# Side-chain changes in a nanobody against a bacterial DUF7660 protein

A tryptophan set in a helix, with a second helical tryptophan at the same site, is the most distinctive feature of the target surface studied here. The target is a bacterial DUF7660 domain-containing protein, possibly one domain of it, and the binder is a nanobody (VHH). All structures and outcomes come from computation and interface scoring, not from experiment.

Target sequence: MDLNDTGAVKNREDLAAYVRALAEESATPPDYWENVDLPRYLEAMSSWIGSMDGWARNQGRELPEQPTWSLVADILRAACVYE

Starting nanobody: QVQLVESGGGLVQAGGSLRLSCTASGYDFSRMDLAWYRQAPGKERELVAAISYKGTITYADSVKGRFTISRDNTKNTVSLQMDSLKPEDTAVYYCNALFFPKGSPYLQNFWGQGTQVTVSS

A model of the two together, with the target as the first chain:
């Protein structure tokens, strides 16, 4: 599973595999992980979710009214790096 | 958009030295993980050396003790000092940059066009 291609996550089986790969990466996180413990990861996730409409607007995109599987993957990946 | 331009390749005799340089244009150089890869004819591209934006350095076993990677964030450059060169070091060397733009879950991955290094016996 390519953790850097969240757009490839199209169904719940893809998301389960994505999260498994993310768990494996978290055991020896690359330097670009800012949030390397559970409290920091969850706080970053919460903050990014709260601001993701601004992020989408800056990208010229619209957030869907219902989250897609790929959007959930976006949230999970953003939580690794968001400050 | 980030553009990477390599320089410093050429022909050198075994035992000699070369210094490769890669200059990045664009923003966020100080947040980039930088690396040198190489590809010899008929072989897959392989990692040679990497330096993260936090300063963590990694070398391939085949080049440890002979090659030194460094970065200069004021000049937006990453360099590879290659000493004690061997014929098996002959390859095209590519500069690579990886980073997450601020606020984005989307990793950016950029490659230079490569510079030829040829080591003759």

Numbering is sequential along each chain and follows no antibody scheme. At the start, the binder's CDR3 lies against a largely helical patch of the target that includes W48, W55, D74, R77, A78 and V81. Its CDR2 meets a target loop carrying D31, Y32 and E34. Each mutant is made from, and compared with, the best design so far, called the incumbent.

## 1. S104N

Binder S104, in CDR3, only grazes target W55 and V81. The asparagine mutant ranks worse and cannot be placed on the target with confidence. The longer polar side chain may be hard to accommodate beside these nonpolar residues.

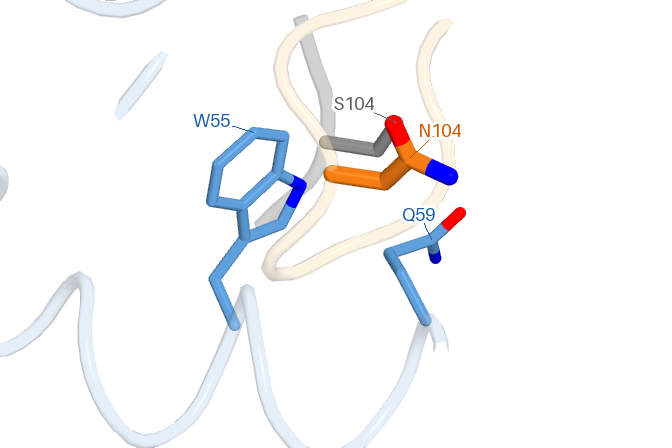
S104N with target W55 and Q59; in close-ups the old side chain is gray, the new one orange and target residues blue. Dashes in these pictures mark polar contacts in a single prediction; the text counts only contacts that most of the models share.

## 2. Y53R

In CDR2, Y53 rests against target Y32 and hydrogen-bonds to target E34. Arginine comes out ahead in the prediction and is carried forward. It keeps the Y32 contact, but the E34 bond goes, as does a bond from binder K54 to the target's D31 backbone. These contacts do not explain the gain, although a positive charge plausibly suits this acidic loop.

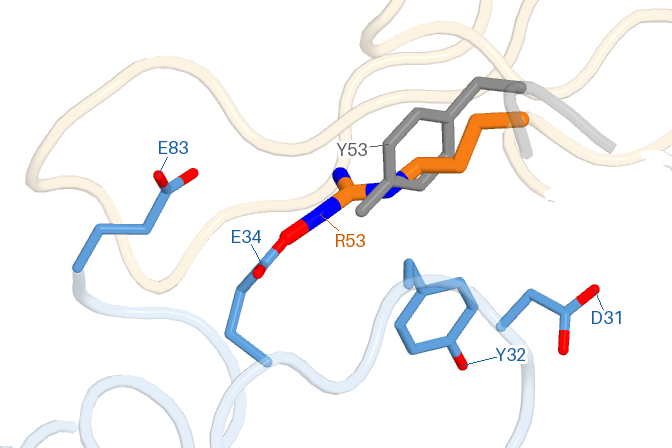
Y53R with target D31, Y32, E34 and E83.

## 3. G103V

G103, in CDR3, hydrogen-bonds through its backbone to target W48. Valine is expected to hurt greatly, and no reliable binding mode emerges. Glycine permits backbone angles that a branched residue resists, so valine may distort the loop or crowd the tryptophan.

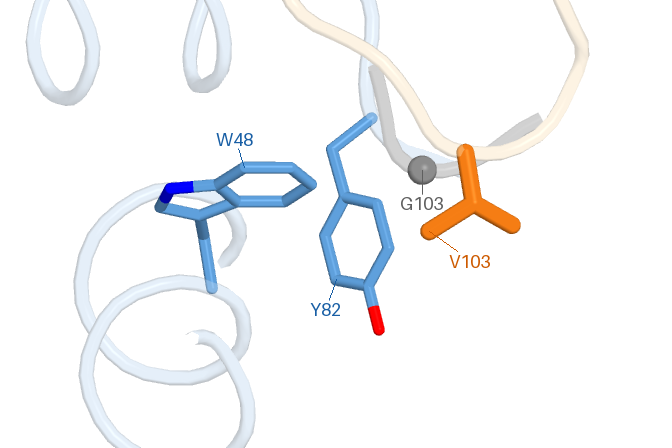
G103V with target W48 and Y82.

## 4. S104G

This change removes the serine side chain that lightly touches target W55 and V81. The mutant ranks about level with the incumbent, which stays. Glycine brushes the same two residues and also W48, suggesting that the serine hydroxyl contributes little.

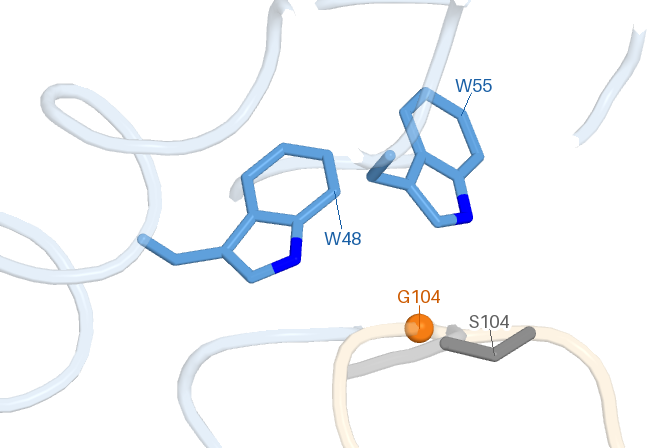
S104G with target W48 and W55.

## 5. Y106L

In CDR3, Y106 lies against target W55, Q59 and D74 and hydrogen-bonds to R61 and D74. Leucine is inferior by the score. It makes only glancing contact with target T6, W55, Q59 and D74, and forms neither bond. Hydrophobic character alone apparently cannot replace a broad ring tipped with a hydroxyl.

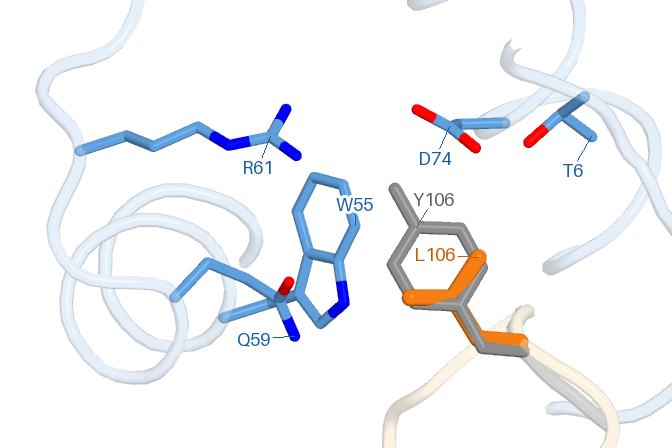
Y106L with target T6, W55, Q59, R61 and D74.

## 6. S52H, R53M and S104F

In CDR2, S52 touches and hydrogen-bonds to target D31, while R53 leans on target Y32. In CDR3, S104 skims target W55 and V81. The triple mutant comes out far behind in the prediction, with its placement uncertain. It puts rings in place of two small residues and removes a positive charge, but these effects cannot be separated.

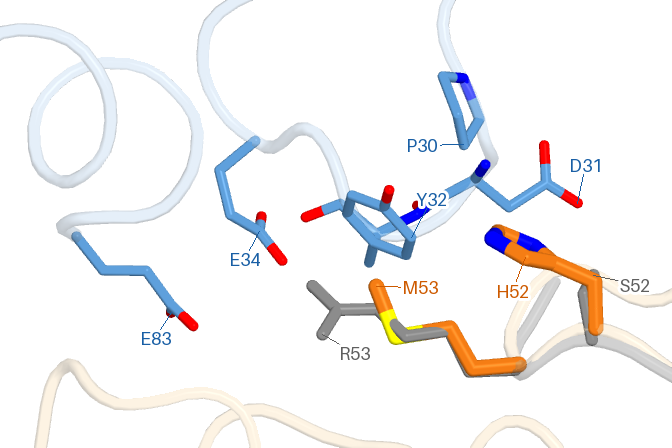
S52H and R53M, laid onto the earlier design's pose, with target P30, D31, Y32, E34 and E83.

## 7. S52K

Lysine replaces the serine that hydrogen-bonds to target D31, offering a charge opposite to the aspartate's. The mutant ranks worse and has no dependable pose. There may be too little room here for a long side chain, whatever its charge.

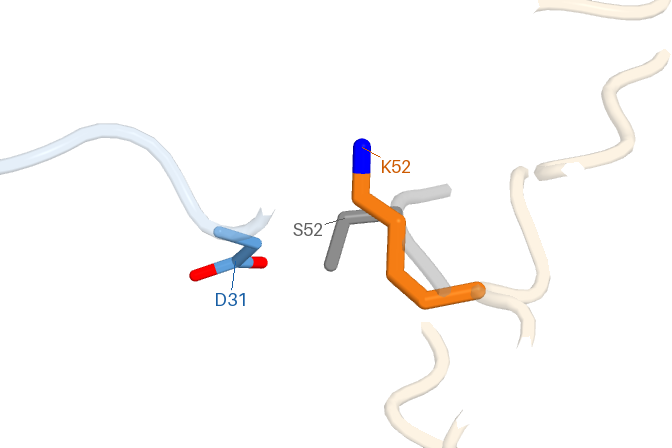
S52K with target D31.

## 8. S104Y

Tyrosine takes the place of the serine at the edge of target W55 and V81. This change is expected to hurt severely, and the modelled complex is unreliable. With glycine tolerated and asparagine unfavorable, position 104 seems to accept only very small residues.

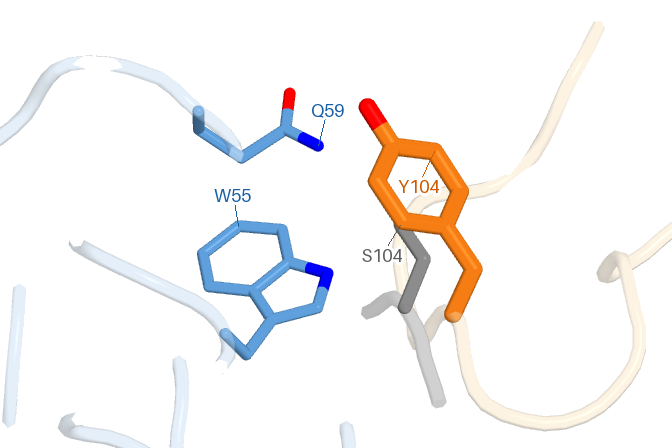
S104Y with target W55 and Q59.

## 9. S52R

Arginine, which often pairs with aspartate, replaces the serine bonded to target D31. The mutant is far inferior by the score and cannot be positioned with confidence. As with lysine, bulk probably outweighs any charge attraction.

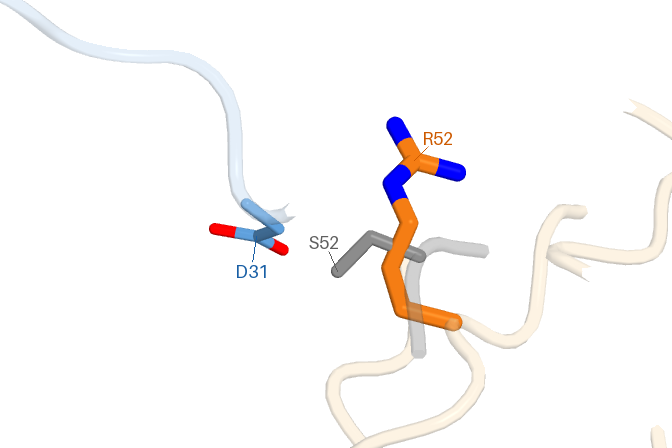
S52R with target D31.

## 10. S52G

Glycine removes the side chain with which S52 touches and hydrogen-bonds to target D31. The change is expected to help, and the mutant becomes the incumbent. G52 itself hardly meets D31, but binder R53 now rests against that aspartate and bonds to it through the backbone. Binder D33 also comes near it, an unfavorable pairing of like charges. Removing the side chain probably lets CDR2 settle more closely around D31, which would also fit the lysine and arginine results.

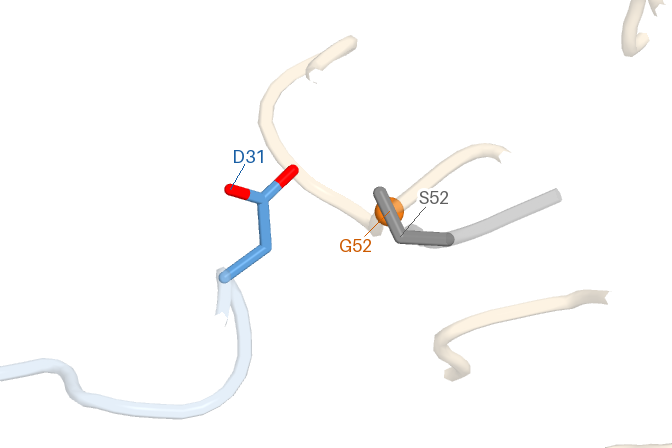
S52G with target D31.

## 11. M32I, K102R and L107I

Binder M32 in CDR1 and K102 in CDR3 have no persistent target contact, while L107 in CDR3 sits against target N4 and Y32. The mutant ranks better, and all three changes are kept. Binder I32 and R102 still make no lasting contact, and I107 retains only N4. The contacts do not account for the gain, and no single change can be credited.

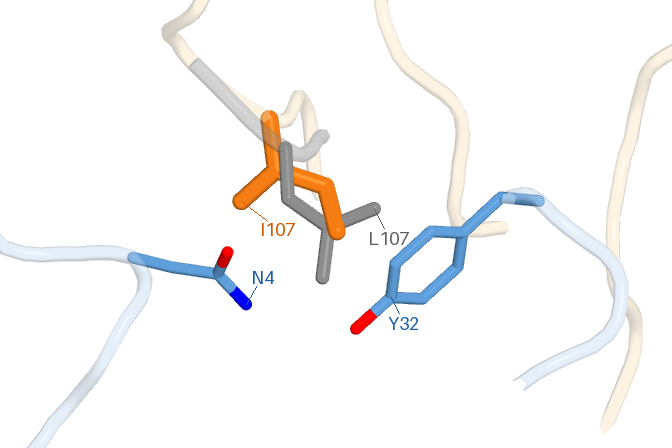
L107I with target N4 and Y32.

## 12. K54R

In CDR2, K54 lies against target D31, bonds to it through its own backbone, and hydrogen-bonds to the backbone of target W33. Arginine comes out about even in the prediction, so lysine stays. R54 keeps these contacts and adds a bond to the D31 backbone. Either long, basic residue appears to serve, and the extra bond brings no evident benefit.

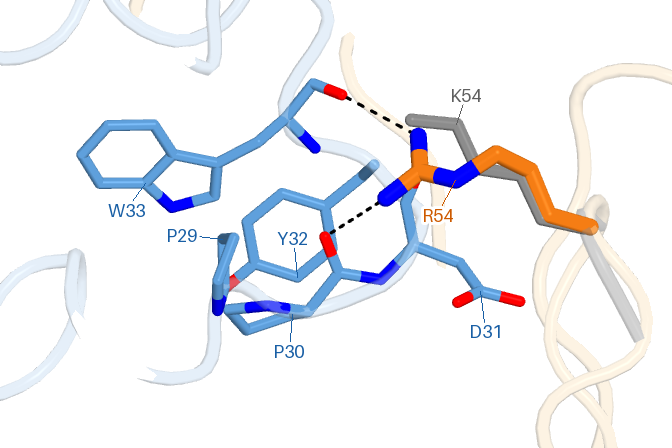
K54R with target P29, P30, D31, Y32 and W33.

## 13. G103T

Threonine replaces the glycine whose backbone bonds to target W48. The mutant ranks far worse and yields no trustworthy pose. Threonine is polar but branched like valine, so the shared problem is probably shape or backbone strain.

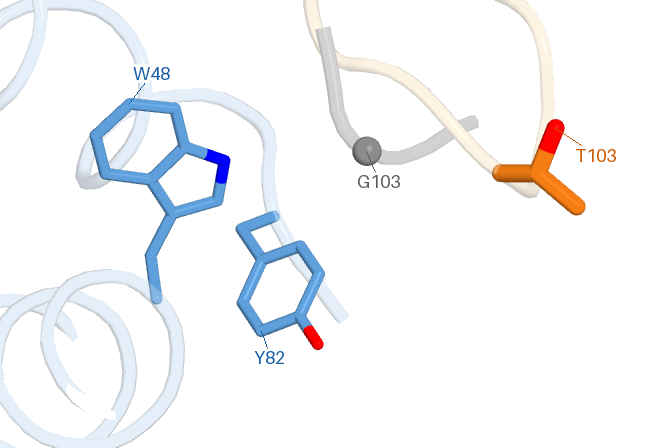
G103T, laid onto the earlier design's pose, with target W48 and Y82.

## 14. Y106K

Lysine replaces the tyrosine that contacts target W55, Q59 and D74 and bonds to R61 and D74. This change is expected to hurt badly. K106 touches only W55 and forms no salt bridge with D74. Binder G103 also loses its bond to W48, and binder P105 its contact with D74. The tyrosine thus seems to help seat the whole CDR3 tip, and nearby target R61 may repel a lysine.

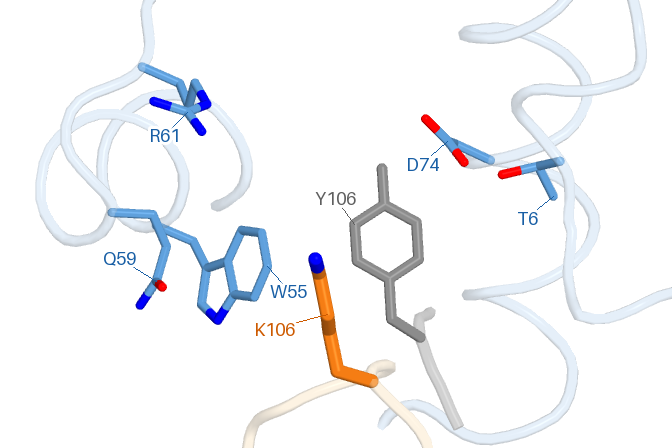
Y106K with target T6, W55, Q59, R61 and D74.

## 15. P105I

P105, in CDR3, nestles among target W48, W55, D74, R77 and A78. Isoleucine comes out far behind in the prediction. It keeps these contacts except R77, but its neighbors suffer: binder F100 loses R77, G103 loses its W48 bond and Y106 its D74 bond. Proline's compact, rigid ring probably both fits the site and holds the loop in shape.

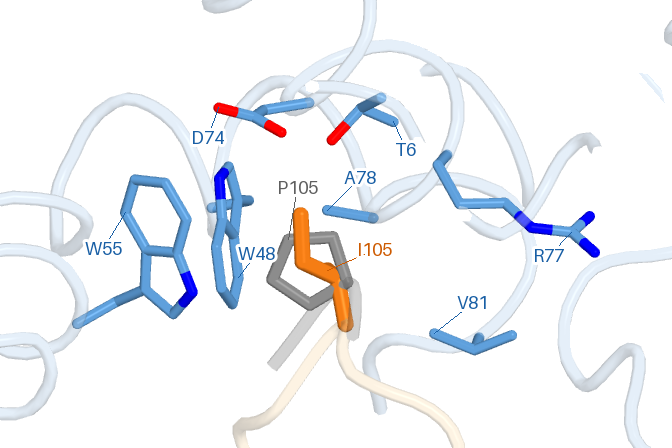
P105I with target T6, W48, W55, D74, R77, A78 and V81.

## 16. G52A, P105Y and Y106A

G52 grazes target D31, P105 sits among the tryptophans and neighboring helical residues, and Y106 bonds to target R61 and D74. The triple mutant is far inferior by the score, with no credible placement. Losing P105 and Y106 is a likely cause, given the single changes at those positions, but the effect of G52A remains unknown.

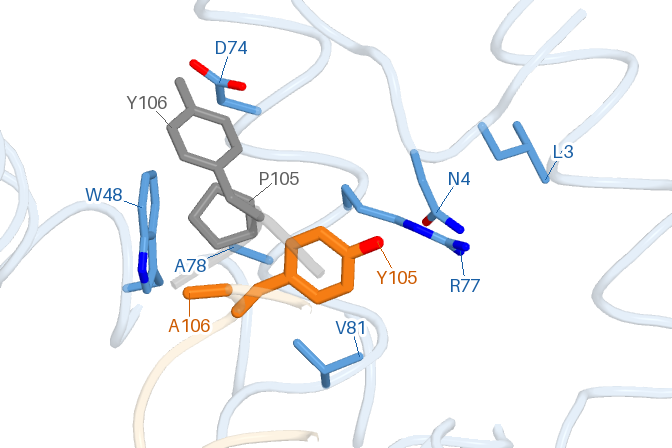
P105Y and Y106A, laid onto the earlier design's pose, with target L3, N4, W48, D74, R77, A78 and V81.

## 17. L98Y

L98, in CDR3, only just reaches target Y32. The tyrosine mutant is superior by the score and becomes the incumbent. Y98 now sits firmly against Y32, which binder R53 and F100 also contact. The larger aromatic side chain probably fills space that leucine leaves open.

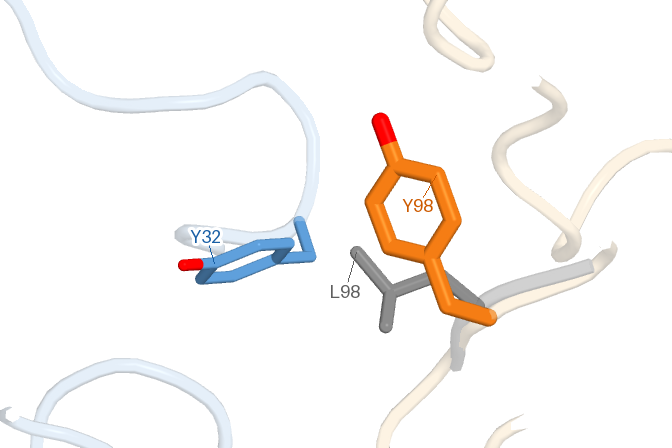
L98Y with target Y32.

## 18. T56P

In CDR2, T56 hydrogen-bonds to target D31 through both its side chain and its backbone. Proline ranks far worse, and the binding mode becomes uncertain. It has neither a hydroxyl nor a backbone NH to offer the aspartate, and it may also bend the loop.

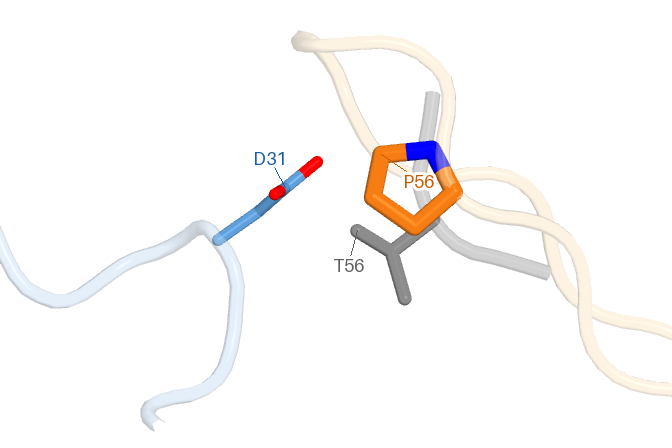
T56P with target D31.

## 19. D33N, Y98K and I107L

Binder D33, in CDR1, sits near the like-charged target D31. Y98 rests on target Y32, and I107 on target N4. Together, the changes are expected to hurt greatly. Binder N33 removes the charge conflict and brushes D31 and Y32, and L107 keeps N4. However, K98 has no stable contact, and binder R53 loses Y32. Reduced packing around Y32 is a plausible cause, though no change is isolated and D33N alone is untested.

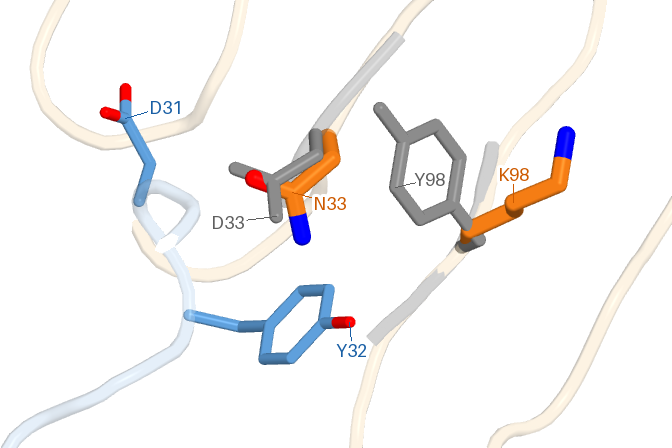
D33N and Y98K with target D31 and Y32.

## The best design

Mutant 17 is the best design overall, carrying M32I, S52G, Y53R, L98Y, K102R and L107I. It ranks far better than the start, and its interface is predicted with confidence. In this model, binder R53 forms a salt bridge with target E34, and binder R31 forms one with target E83.

Final nanobody: QVQLVESGGGLVQAGGSLRLSCTASGYDFSRIDLAWYRQAPGKERELVAAIGRKGTITYADSVKGRFTISRDNTKNTVSLQMDSLKPEDTAVYYCNAYFFPRGSPYIQNFWGQGTQVTVSS

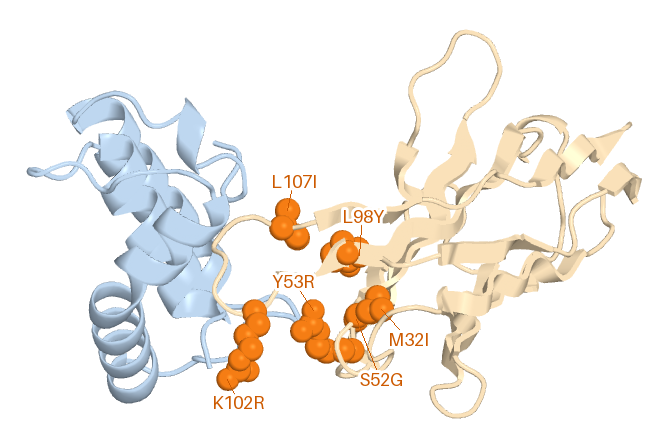
The whole final complex, with the target pale blue, the binder pale orange and side chains that differ from the start as orange spheres.

## What the predictions favor

At the helical patch, the predictions favor a precisely shaped CDR3 tip. It has glycine at 103 for the backbone bond to target W48, serine or glycine at 104, and proline at 105 against W48 and W55. Tyrosine at 106 supplies both a ring for W55 and hydrogen bonds to R61 and D74.

At the acidic loop, they favor hydrogen-bond donors around target D31, supplied by the backbone of binder residues 53 to 56 and the T56 hydroxyl. Glycine is preferred at 52, arginine at 53, and either lysine or arginine at 54. Target Y32 suits aromatic company from binder Y98 and F100, although F100 is never varied.

The changes to avoid are branched residues at 103, larger residues at 104, long basic residues at 52, proline at 56, and replacement of P105 or Y106. Adding a positive charge near an aspartate is not enough: at 52 and 106, the predictions appear to favor fit over charge.